# Side-chain replacements in a minibinder against a ribonucleotide reductase stimulatory protein

The target was the ribonucleotide reductase stimulatory protein from Caudoviricetes.

Target sequence: MDNILIAYKSLGGNCDRVIKKLGIGGFKIDGDNIYDFNDDSKFYLLIPTYEEEWIGDAWDFMDDYHENCLGIIGSGNFNFGDDMFIFTANDMSKKYNIPVIYSIENFGNKKDINNIKELLQIN

Starting minibinder sequence: MTELEKLRAYFDELVKKKSPKEVMKIIIKKVKEFQKKHDLLSEEIDQFYLLFDYVLHKAQPLGRQ

Structure prediction before any mutation:
């Protein structure tokens, strides 16, 4: 793929760090900027784990663009138990019928970054 | 106190005094300020991002555990 696009949300900076470590540009979902997204673009979603009230703009973005989403990467926190690890990614996967293709804790480790690069065919 | 210890103490008091929404706004600003001063690729800042994430999750009134 010549143009890999990741749309992502970040509150605590973990997903920002993942995007930086991947070495690619991404579309950062941040409030009203969701209307600036090019609706012709296919993308992967990198989504952290929060109740919907905290990341409503990411939910609004996915309502608008879910048909262009190829897969979801969840960033989670094991402190809330295994079944709650990436509940936002799982909730979005269920709502929009889009697979969760990878999961990480927080900003992931080096193996996670390498695995995401292979999965998305990033050099 | 180290910078990390000062920040942890700050957030411990913040979550007692502020609503979850105000905590979110404050943390988002702190993260942006922190990222201006640090290389996001550096492993030495890992503990700051773990703290940010912990505080955001602790501030949420979660019905899912």
């Amino acid at each position: 793929m010549d143009n890999i696009l990741i749309a992502y949300k970040s509150l605590g900076g973990n997903c920002d760090r993942v995007i930086k470590k991947l070495g690619i540009g991404g579309f950062k979902i941040d409030g009203d900027n969701i209307y600036d997204f090019n609706d012709d673009s296919k993308f992967y979603l990198l989504i952290p784990t929060y109740e919907e009230e905290w990341i409503g703009d990411a939910w609004d973005f996915m309502d608008d663009y879910h048909e262009n989403c190829l897969g979801i990467i969840g960033s989670g926190n094991f402190n809330f138990g295994d079944d709650m690890f990436i509940f936002t990614a799982n909730d979005m996967s269920k709502k929009y019928n889009i697979p969760v293709i990878y999961s990480i804790e927080n900003f992931g480790n080096k193996k996670d970054i390498n695995n995401i690069k292979e999965l998305l065919q990033i050099n | 106190m180290t910078e990390l210890e000062k920040l942890r103490a700050y957030f411990d008091e913040l979550v007692k005094k502020k609503s979850p929404k105000e905590v979110m706004k404050i943390i988002i600003k702190k993260v942006k300020e922190f990222q201006k001063k640090h290389d996001l690729l550096s492993e030495e800042i890992d503990q700051f991002y773990l703290l940010f994430d912990y505080v955001l999750h602790k501030a949420q009134p979660l019905g899912r555990q």

All structures and outcomes described here came from computed predictions of the interface, not from measurements.

(1) The first mutant introduced K37N into helix 2 of the starting design, where Lys37 had no consistent contact with the target. Predicted binding was stronger, and the mutant became the running best. Asn37 made no consistent contact either, and the binder's Leu40 stopped resting against target Arg17. The contacts did not explain the gain.

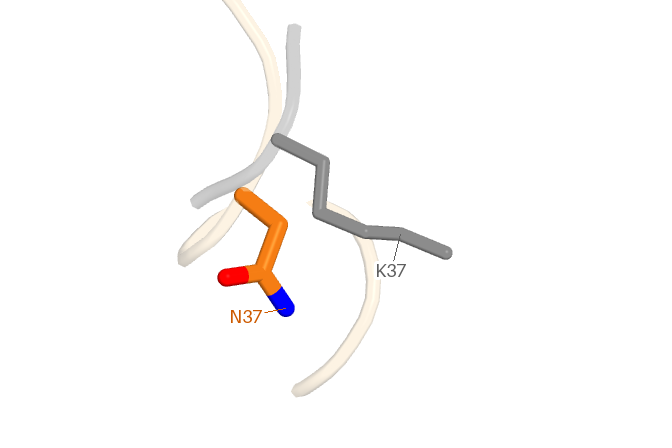
K37N is shown with the old side chain in gray and the new one in orange; target residues, blue in the close-ups, are here too distant to be drawn. Dashes in these pictures mark polar contacts in a single prediction; only those that persist from model to model count as bonds in the text.

(2) L40S replaced a loop leucine that lay against target Asp16 and Lys20 and formed a backbone hydrogen bond to Arg17. Computed binding went down, so leucine was retained. Ser40 preserved only the hydrogen bond, which suggested that the nonpolar bulk of leucine mattered. New contacts elsewhere, including salt bridges from binder Asp39 and Asp46 to target Lys20 and Lys21 respectively, did not compensate.

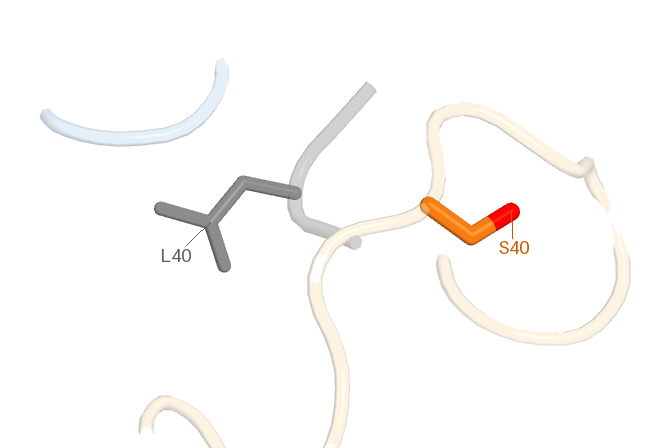
L40S is shown with the old binder superimposed on the new pose.

(3) In helix 3, H57N altered a histidine that touched target Asn77 and Phe80. Predicted binding was about the same, and the running best stood. Asn57 reached both partners, so the histidine ring appeared dispensable for these contacts. Binder Leu50 lost contact with target Phe107, and binder Asp53 its hydrogen bond to target Asn14, without evident cost.

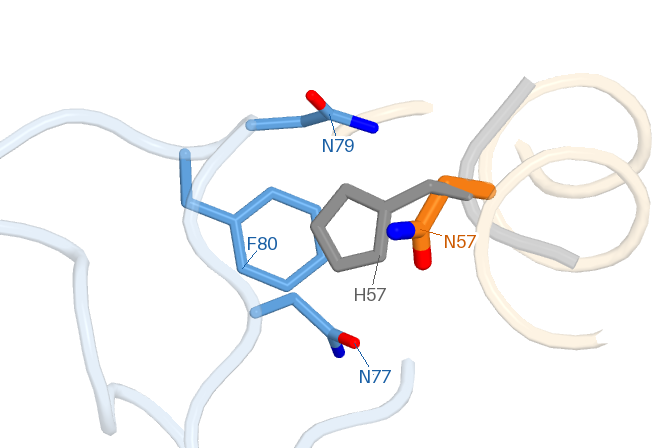
H57N appears beside target Asn77, Asn79 and Phe80.

(4) D46N and Q60Y were made together. Binder Asp46 had formed a salt bridge with target Arg17 and touched Phe107, while binder Gln60 had hydrogen-bonded to the target backbone at Thr49 and Glu51 and leaned on Tyr50. Computed binding went down sharply, and both replacements were discarded. The mutant could not be placed reliably on the target, leaving its contacts unknown. Loss of the charge facing Arg17, or a bulky ring in place of a hydrogen-bonding amide, could each have been responsible.

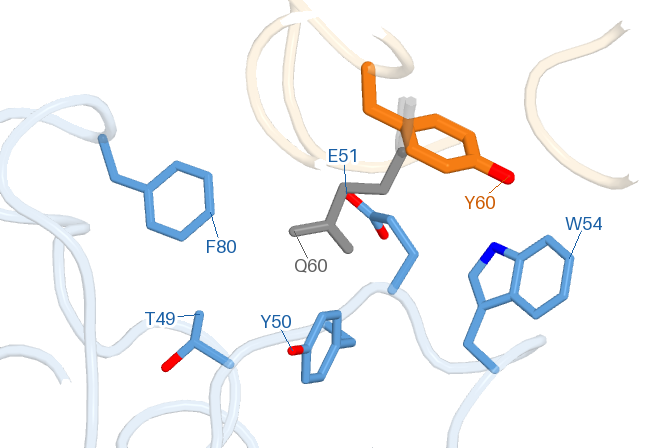
Q60Y is overlaid on the earlier design's pose, with target Thr49, Tyr50, Glu51, Trp54 and Phe80.

(5) E43D shortened a helix 3 glutamate that formed a salt bridge with target Lys110. Predicted binding barely moved, and glutamate stayed. Asp43 had no lasting contact with the target, implying that this bridge contributed little, as is common for ion pairs exposed to water.

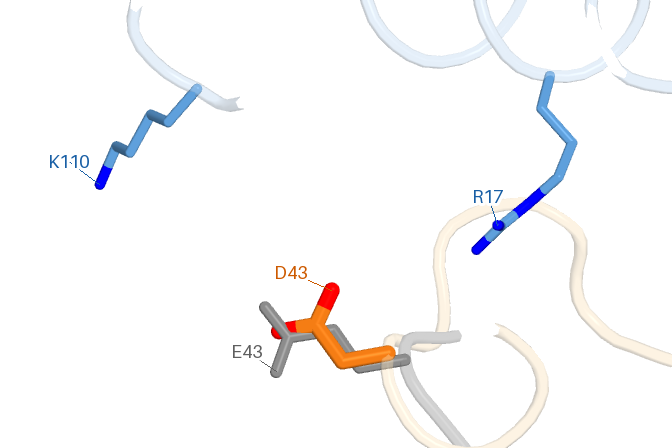
E43D is drawn with target Arg17 and Lys110.

(6) P61F replaced a helix 3 proline that only grazed target Glu51. Computed binding went up, making this mutant the running best. Phe61 settled against target Phe80 and Met84, while binder Leu62 left Phe80. Binder Tyr54 also gained contact with target Asn79, Asp53 a hydrogen bond to target Asn106, and Leu40 renewed packing against target Arg17. Covering a hydrophobic patch with an aromatic ring was the likely benefit, although removing a proline may also have steadied the helix.

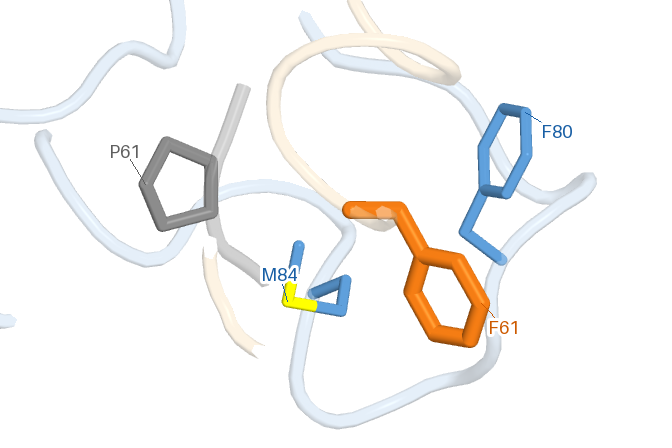
P61F is shown with target Phe80 and Met84, the old binder superimposed on the new pose.

(7) Met24 in helix 2, which rested on target Tyr50 and Trp54, underwent the replacement M24F. Predicted binding was essentially unchanged, and methionine was kept. Phe24 held both contacts and also reached target Leu11, but binder Ile28 lost touch with Trp54. The ring seemed to redistribute hydrophobic packing without improving it.

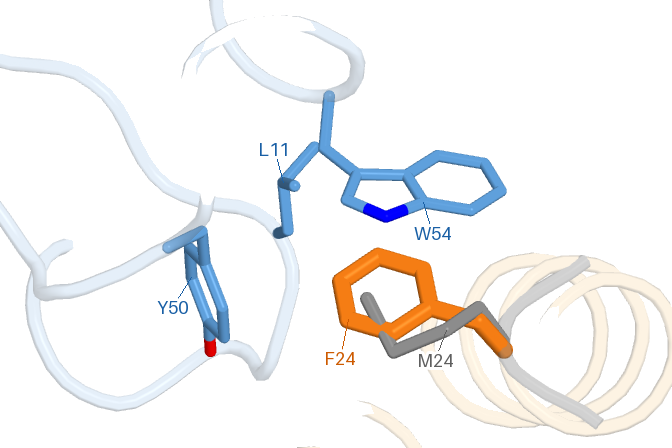
M24F appears among target Leu11, Tyr50 and Trp54.

(8) K21E and Q35D placed two acids in helix 2. The binder's Lys21 had formed a salt bridge with target Glu53 and lain against Trp54, and its Gln35 had hydrogen-bonded to target Asp16. Predicted binding was weaker, and neither replacement was adopted. Glu21 lost the bridge and scarcely reached Trp54, Asp35 sat near the like charge of Asp16, and neighbouring hydrophobic contacts were rearranged. Facing acidic target residues with acids was probably unfavorable, though the two effects could not be separated.

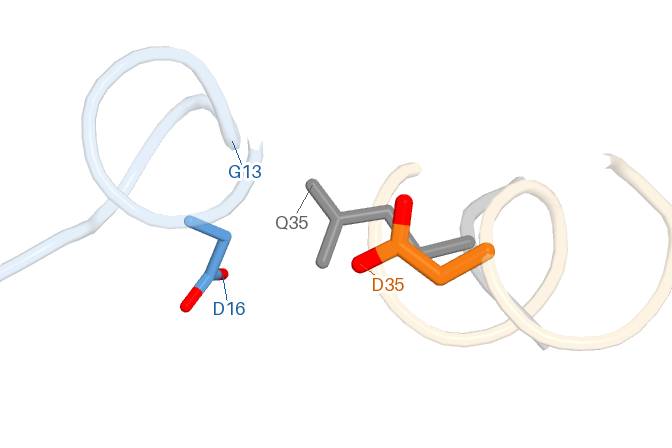
Q35D is drawn with target Gly13 and Asp16.

(9) Y54M exchanged a helix 3 tyrosine that contacted target Asn79 and Phe80. Computed binding held level, leaving the running best in place. Met54 touched the same pair, although binder Arg64 lost contact with target Phe87. A flexible nonpolar chain apparently covered this surface about as well as a ring.

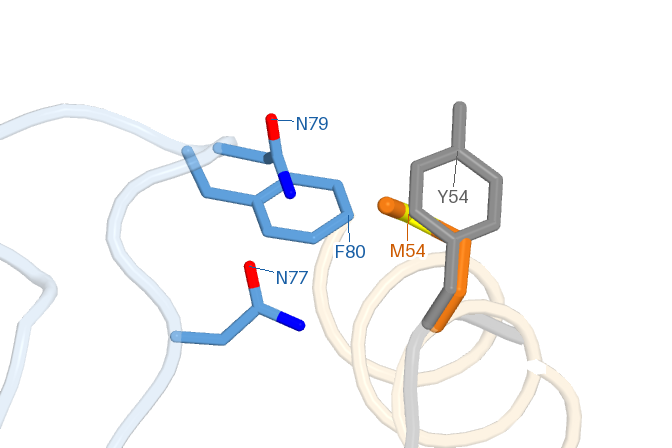
Y54M is shown near target Asn77, Asn79 and Phe80.

(10) K21R was combined with K58Y. Binder Lys21 had paired with target Glu53 and touched Trp54, while Lys58 in helix 3 had rested on target Phe80. There was no appreciable change in predicted binding, and both lysines remained. Arg21 and Tyr58 reproduced the old contacts, while binder Arg64 again left target Phe87. Arginine presumably supplied the same useful charge, and tyrosine found no additional partner.

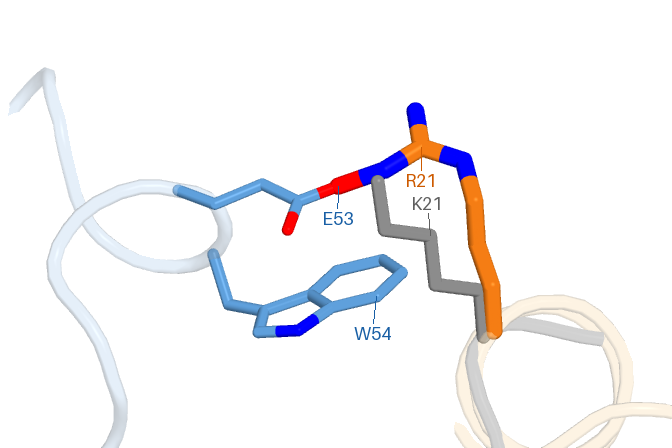
K21R appears with target Glu53 and Trp54.

(11) Y54F removed the hydroxyl from binder Tyr54, which lay against target Asn79 and Phe80. Computed binding stayed much as it was, and the replacement was not carried forward. Phe54 maintained both contacts. Together with Y54M, this suggested that neither the hydroxyl nor the aromatic ring was essential to packing here.

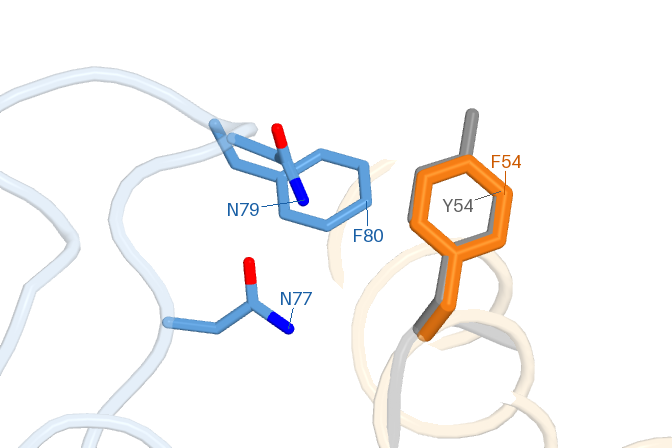
Y54F is drawn beside target Asn77, Asn79 and Phe80.

(12) I28F and H57T changed helices 2 and 3 together. Ile28 had touched target Leu11 and Trp54; His57 had by now hydrogen-bonded to the backbone of target Thr49 and contacted Tyr50, Asn77 and Phe80. The pair gave stronger predicted binding and entered the running best. Phe28 added Tyr50 to its predecessor's partners. Thr57 gave up Thr49 and Tyr50, remained against Asn77 and Phe80, and gained a hydrogen bond to Asn77 and contact with target Met84. A larger ring plausibly suited the aromatic cluster, and threonine the mixed polar and nonpolar surface, but neither could be credited alone.

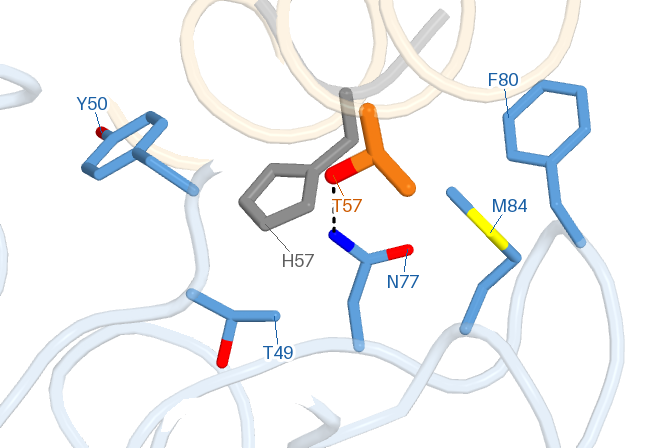
H57T is shown with target Thr49, Tyr50, Asn77, Phe80 and Met84.

(13) K21I put a branched hydrophobic residue in place of the binder lysine that bridged to target Glu53 and leaned on Trp54. Predicted binding was far weaker, and lysine was retained. Ile21 still touched Trp54, but the salt bridge was gone. Further away, binder Leu50 parted from target Asn106, and binder Tyr54 from target Asn79 and Phe80. Given the tolerance of arginine, positive charge appeared important here, although the contacts did not establish why this loss exceeded that of the earlier mutant containing K21E.

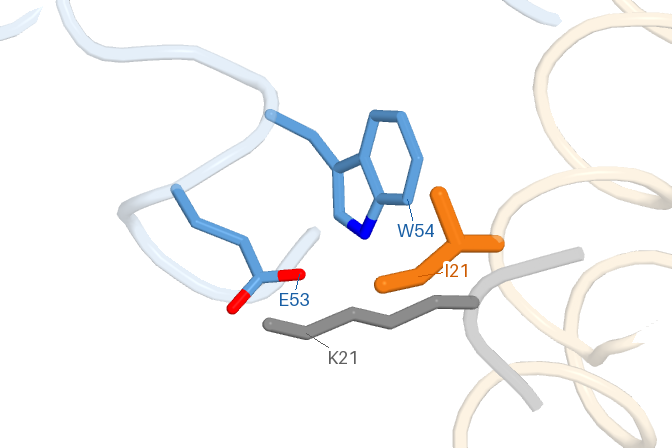
K21I appears beside target Glu53 and Trp54.

(14) D46E lengthened the helix 3 aspartate that formed a salt bridge with target Arg17 and touched Phe107. Computed binding went down, and the mutant was set aside. Glu46 kept both partners and added a bridge to the target's Lys21, but binder Ile45 lost contact with Arg17. The longer chain may have disturbed the fit around that arginine by more than the extra ion pair repaid.

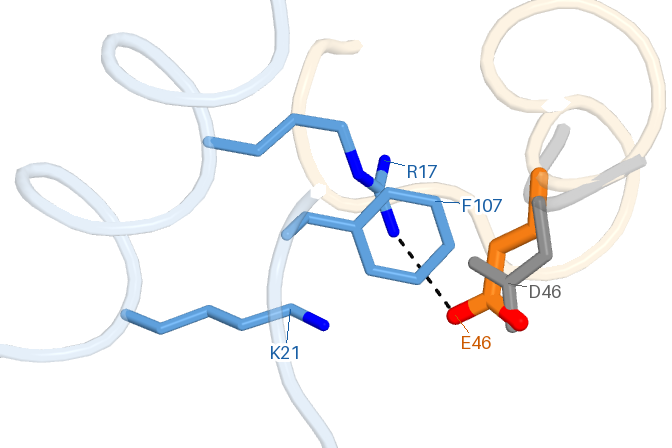
D46E is drawn with target Arg17, Lys21 and Phe107.

(15) E43D was tried again, now in a binder whose Glu43 only brushed target Arg17. Predicted binding showed no real difference, so the running best was unaltered. Asp43 made only marginal contact with the target's Lys21, consistent with a peripheral position where either acid served.

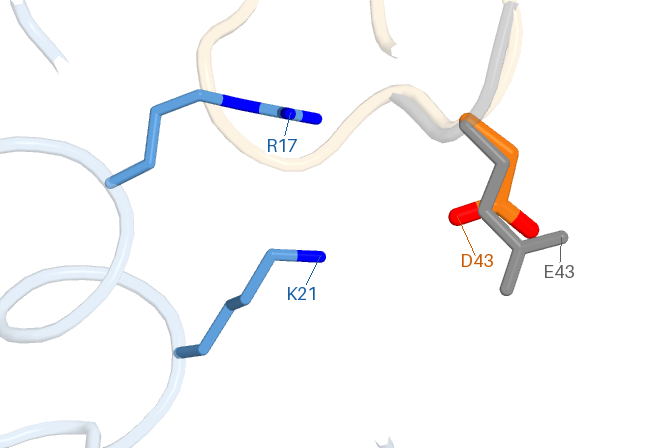
E43D is shown near target Arg17 and Lys21.

(16) F61L replaced the binder ring that covered target Phe80 and Met84. This weakened predicted binding, and phenylalanine stayed. Leu61 reached only Phe80. Binder Tyr54 and Leu56 also lost their packing against the target, while binder Thr57 and Gln60 gained contacts with target Asn79 and Phe80 respectively. Leucine, like the original proline, was probably too small to span the patch.

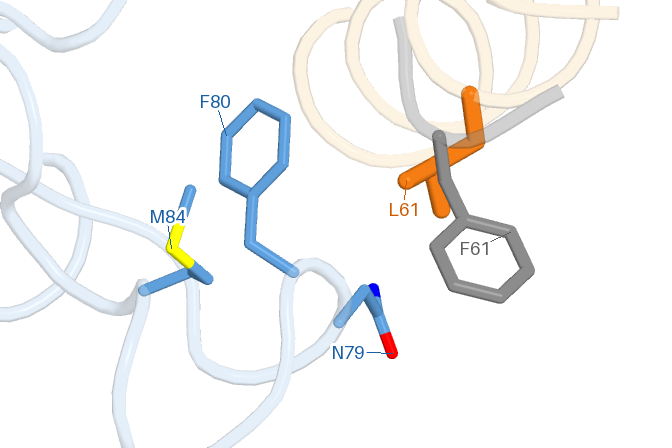
F61L appears with target Asn79, Phe80 and Met84.

(17) Q35E and L40E were introduced together. Binder Gln35 had hydrogen-bonded to target Asp16, and binder Leu40 had lain against Asp16 and Arg17, with a backbone hydrogen bond to the latter. Computed binding went down, and neither was kept. Glu35 brought negative charge close to Asp16, and Glu40 retained only the backbone bond. Binder Ser42 and Ile45 lost their hold on Arg17, although new salt bridges formed to target Lys20 and Lys21. Repulsion and lost packing were both plausible causes, echoing the mutants containing Q35D and L40S.

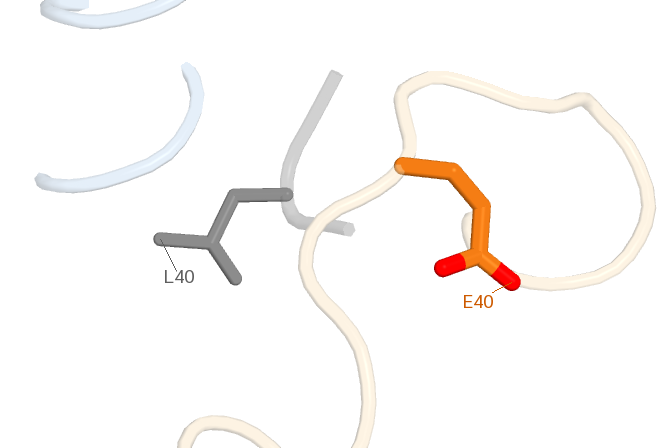
L40E is shown with the old binder overlaid on the new pose.

(18) F28L was paired with L41W. Binder Phe28 had contacted target Leu11, Tyr50 and Trp54, and the loop residue Leu41 had rested on target Lys20 and Lys21. Predicted binding was weaker, so both replacements were dropped. Leu28 no longer reached Tyr50, and Trp41 found no new partners. Binder Leu40, Ile45 and Thr57 lost contact with target Asp16, Arg17 and Met84 respectively. Reduced coverage of the aromatic cluster, crowding in the loop, or both may have accounted for the decline.

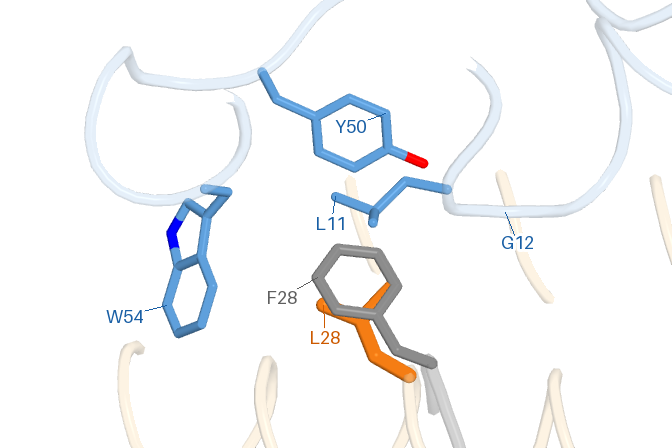
F28L is drawn among target Leu11, Gly12, Tyr50 and Trp54.

(19) K58L removed the charge from a helix 3 residue lying against target Phe80. Computed binding remained about the same, and the replacement was not adopted. Leu58 preserved that contact, while binder Thr57 lost touch with target Met84. As tyrosine had also been tolerated, the lysine probably contributed through its hydrocarbon stem more than its charge.

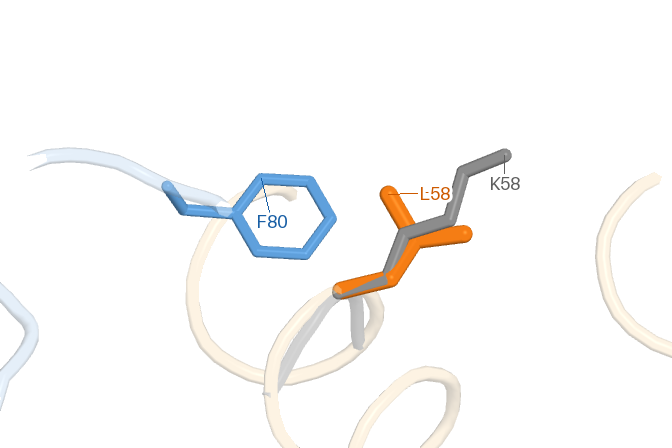
K58L is shown beside target Phe80.

The best design overall was mutant 12, which carried I28F, K37N, H57T and P61F. Its predicted binding was far stronger than that of the starting design, and its interface was modelled with confidence.

Final sequence: MTELEKLRAYFDELVKKKSPKEVMKIIFKKVKEFQKNHDLLSEEIDQFYLLFDYVLTKAQFLGRQ

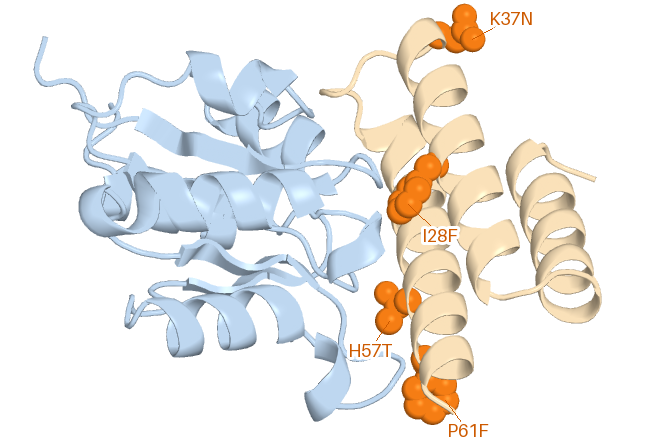
The whole final complex is shown with the target in pale blue, the binder in pale orange, and side chains that differ from the start as orange spheres.

Taken together, the predictions favored aromatic coverage of two hydrophobic regions on the target. Binder Phe61 spanned target Phe80 and Met84, alongside the small, hydrogen-bonding Thr57. Binder Phe28, supported by Met24, covered the cluster of target Leu11, Tyr50 and Trp54, although Phe28 and Thr57 were shown to help only as a pair.

Around these regions, the predictions favored a positive residue at binder position 21 facing target Glu53, a short acid at 46 facing target Arg17, and leucine at 40 packed beside that arginine. Evidence from double mutants also supported neutral, hydrogen-bonding glutamines at 35 and 60, and leucine at 41. Binder positions 43, 54 and 58 tolerated the replacements tried, while asparagine at 37 was preferred for no visible reason. The changes to avoid, on this computed evidence, were removing the positive charge at 21, placing acids near target Asp16, shrinking the aromatic side chains at 61 and possibly 28, and trading close packing around target Arg17 for additional salt bridges.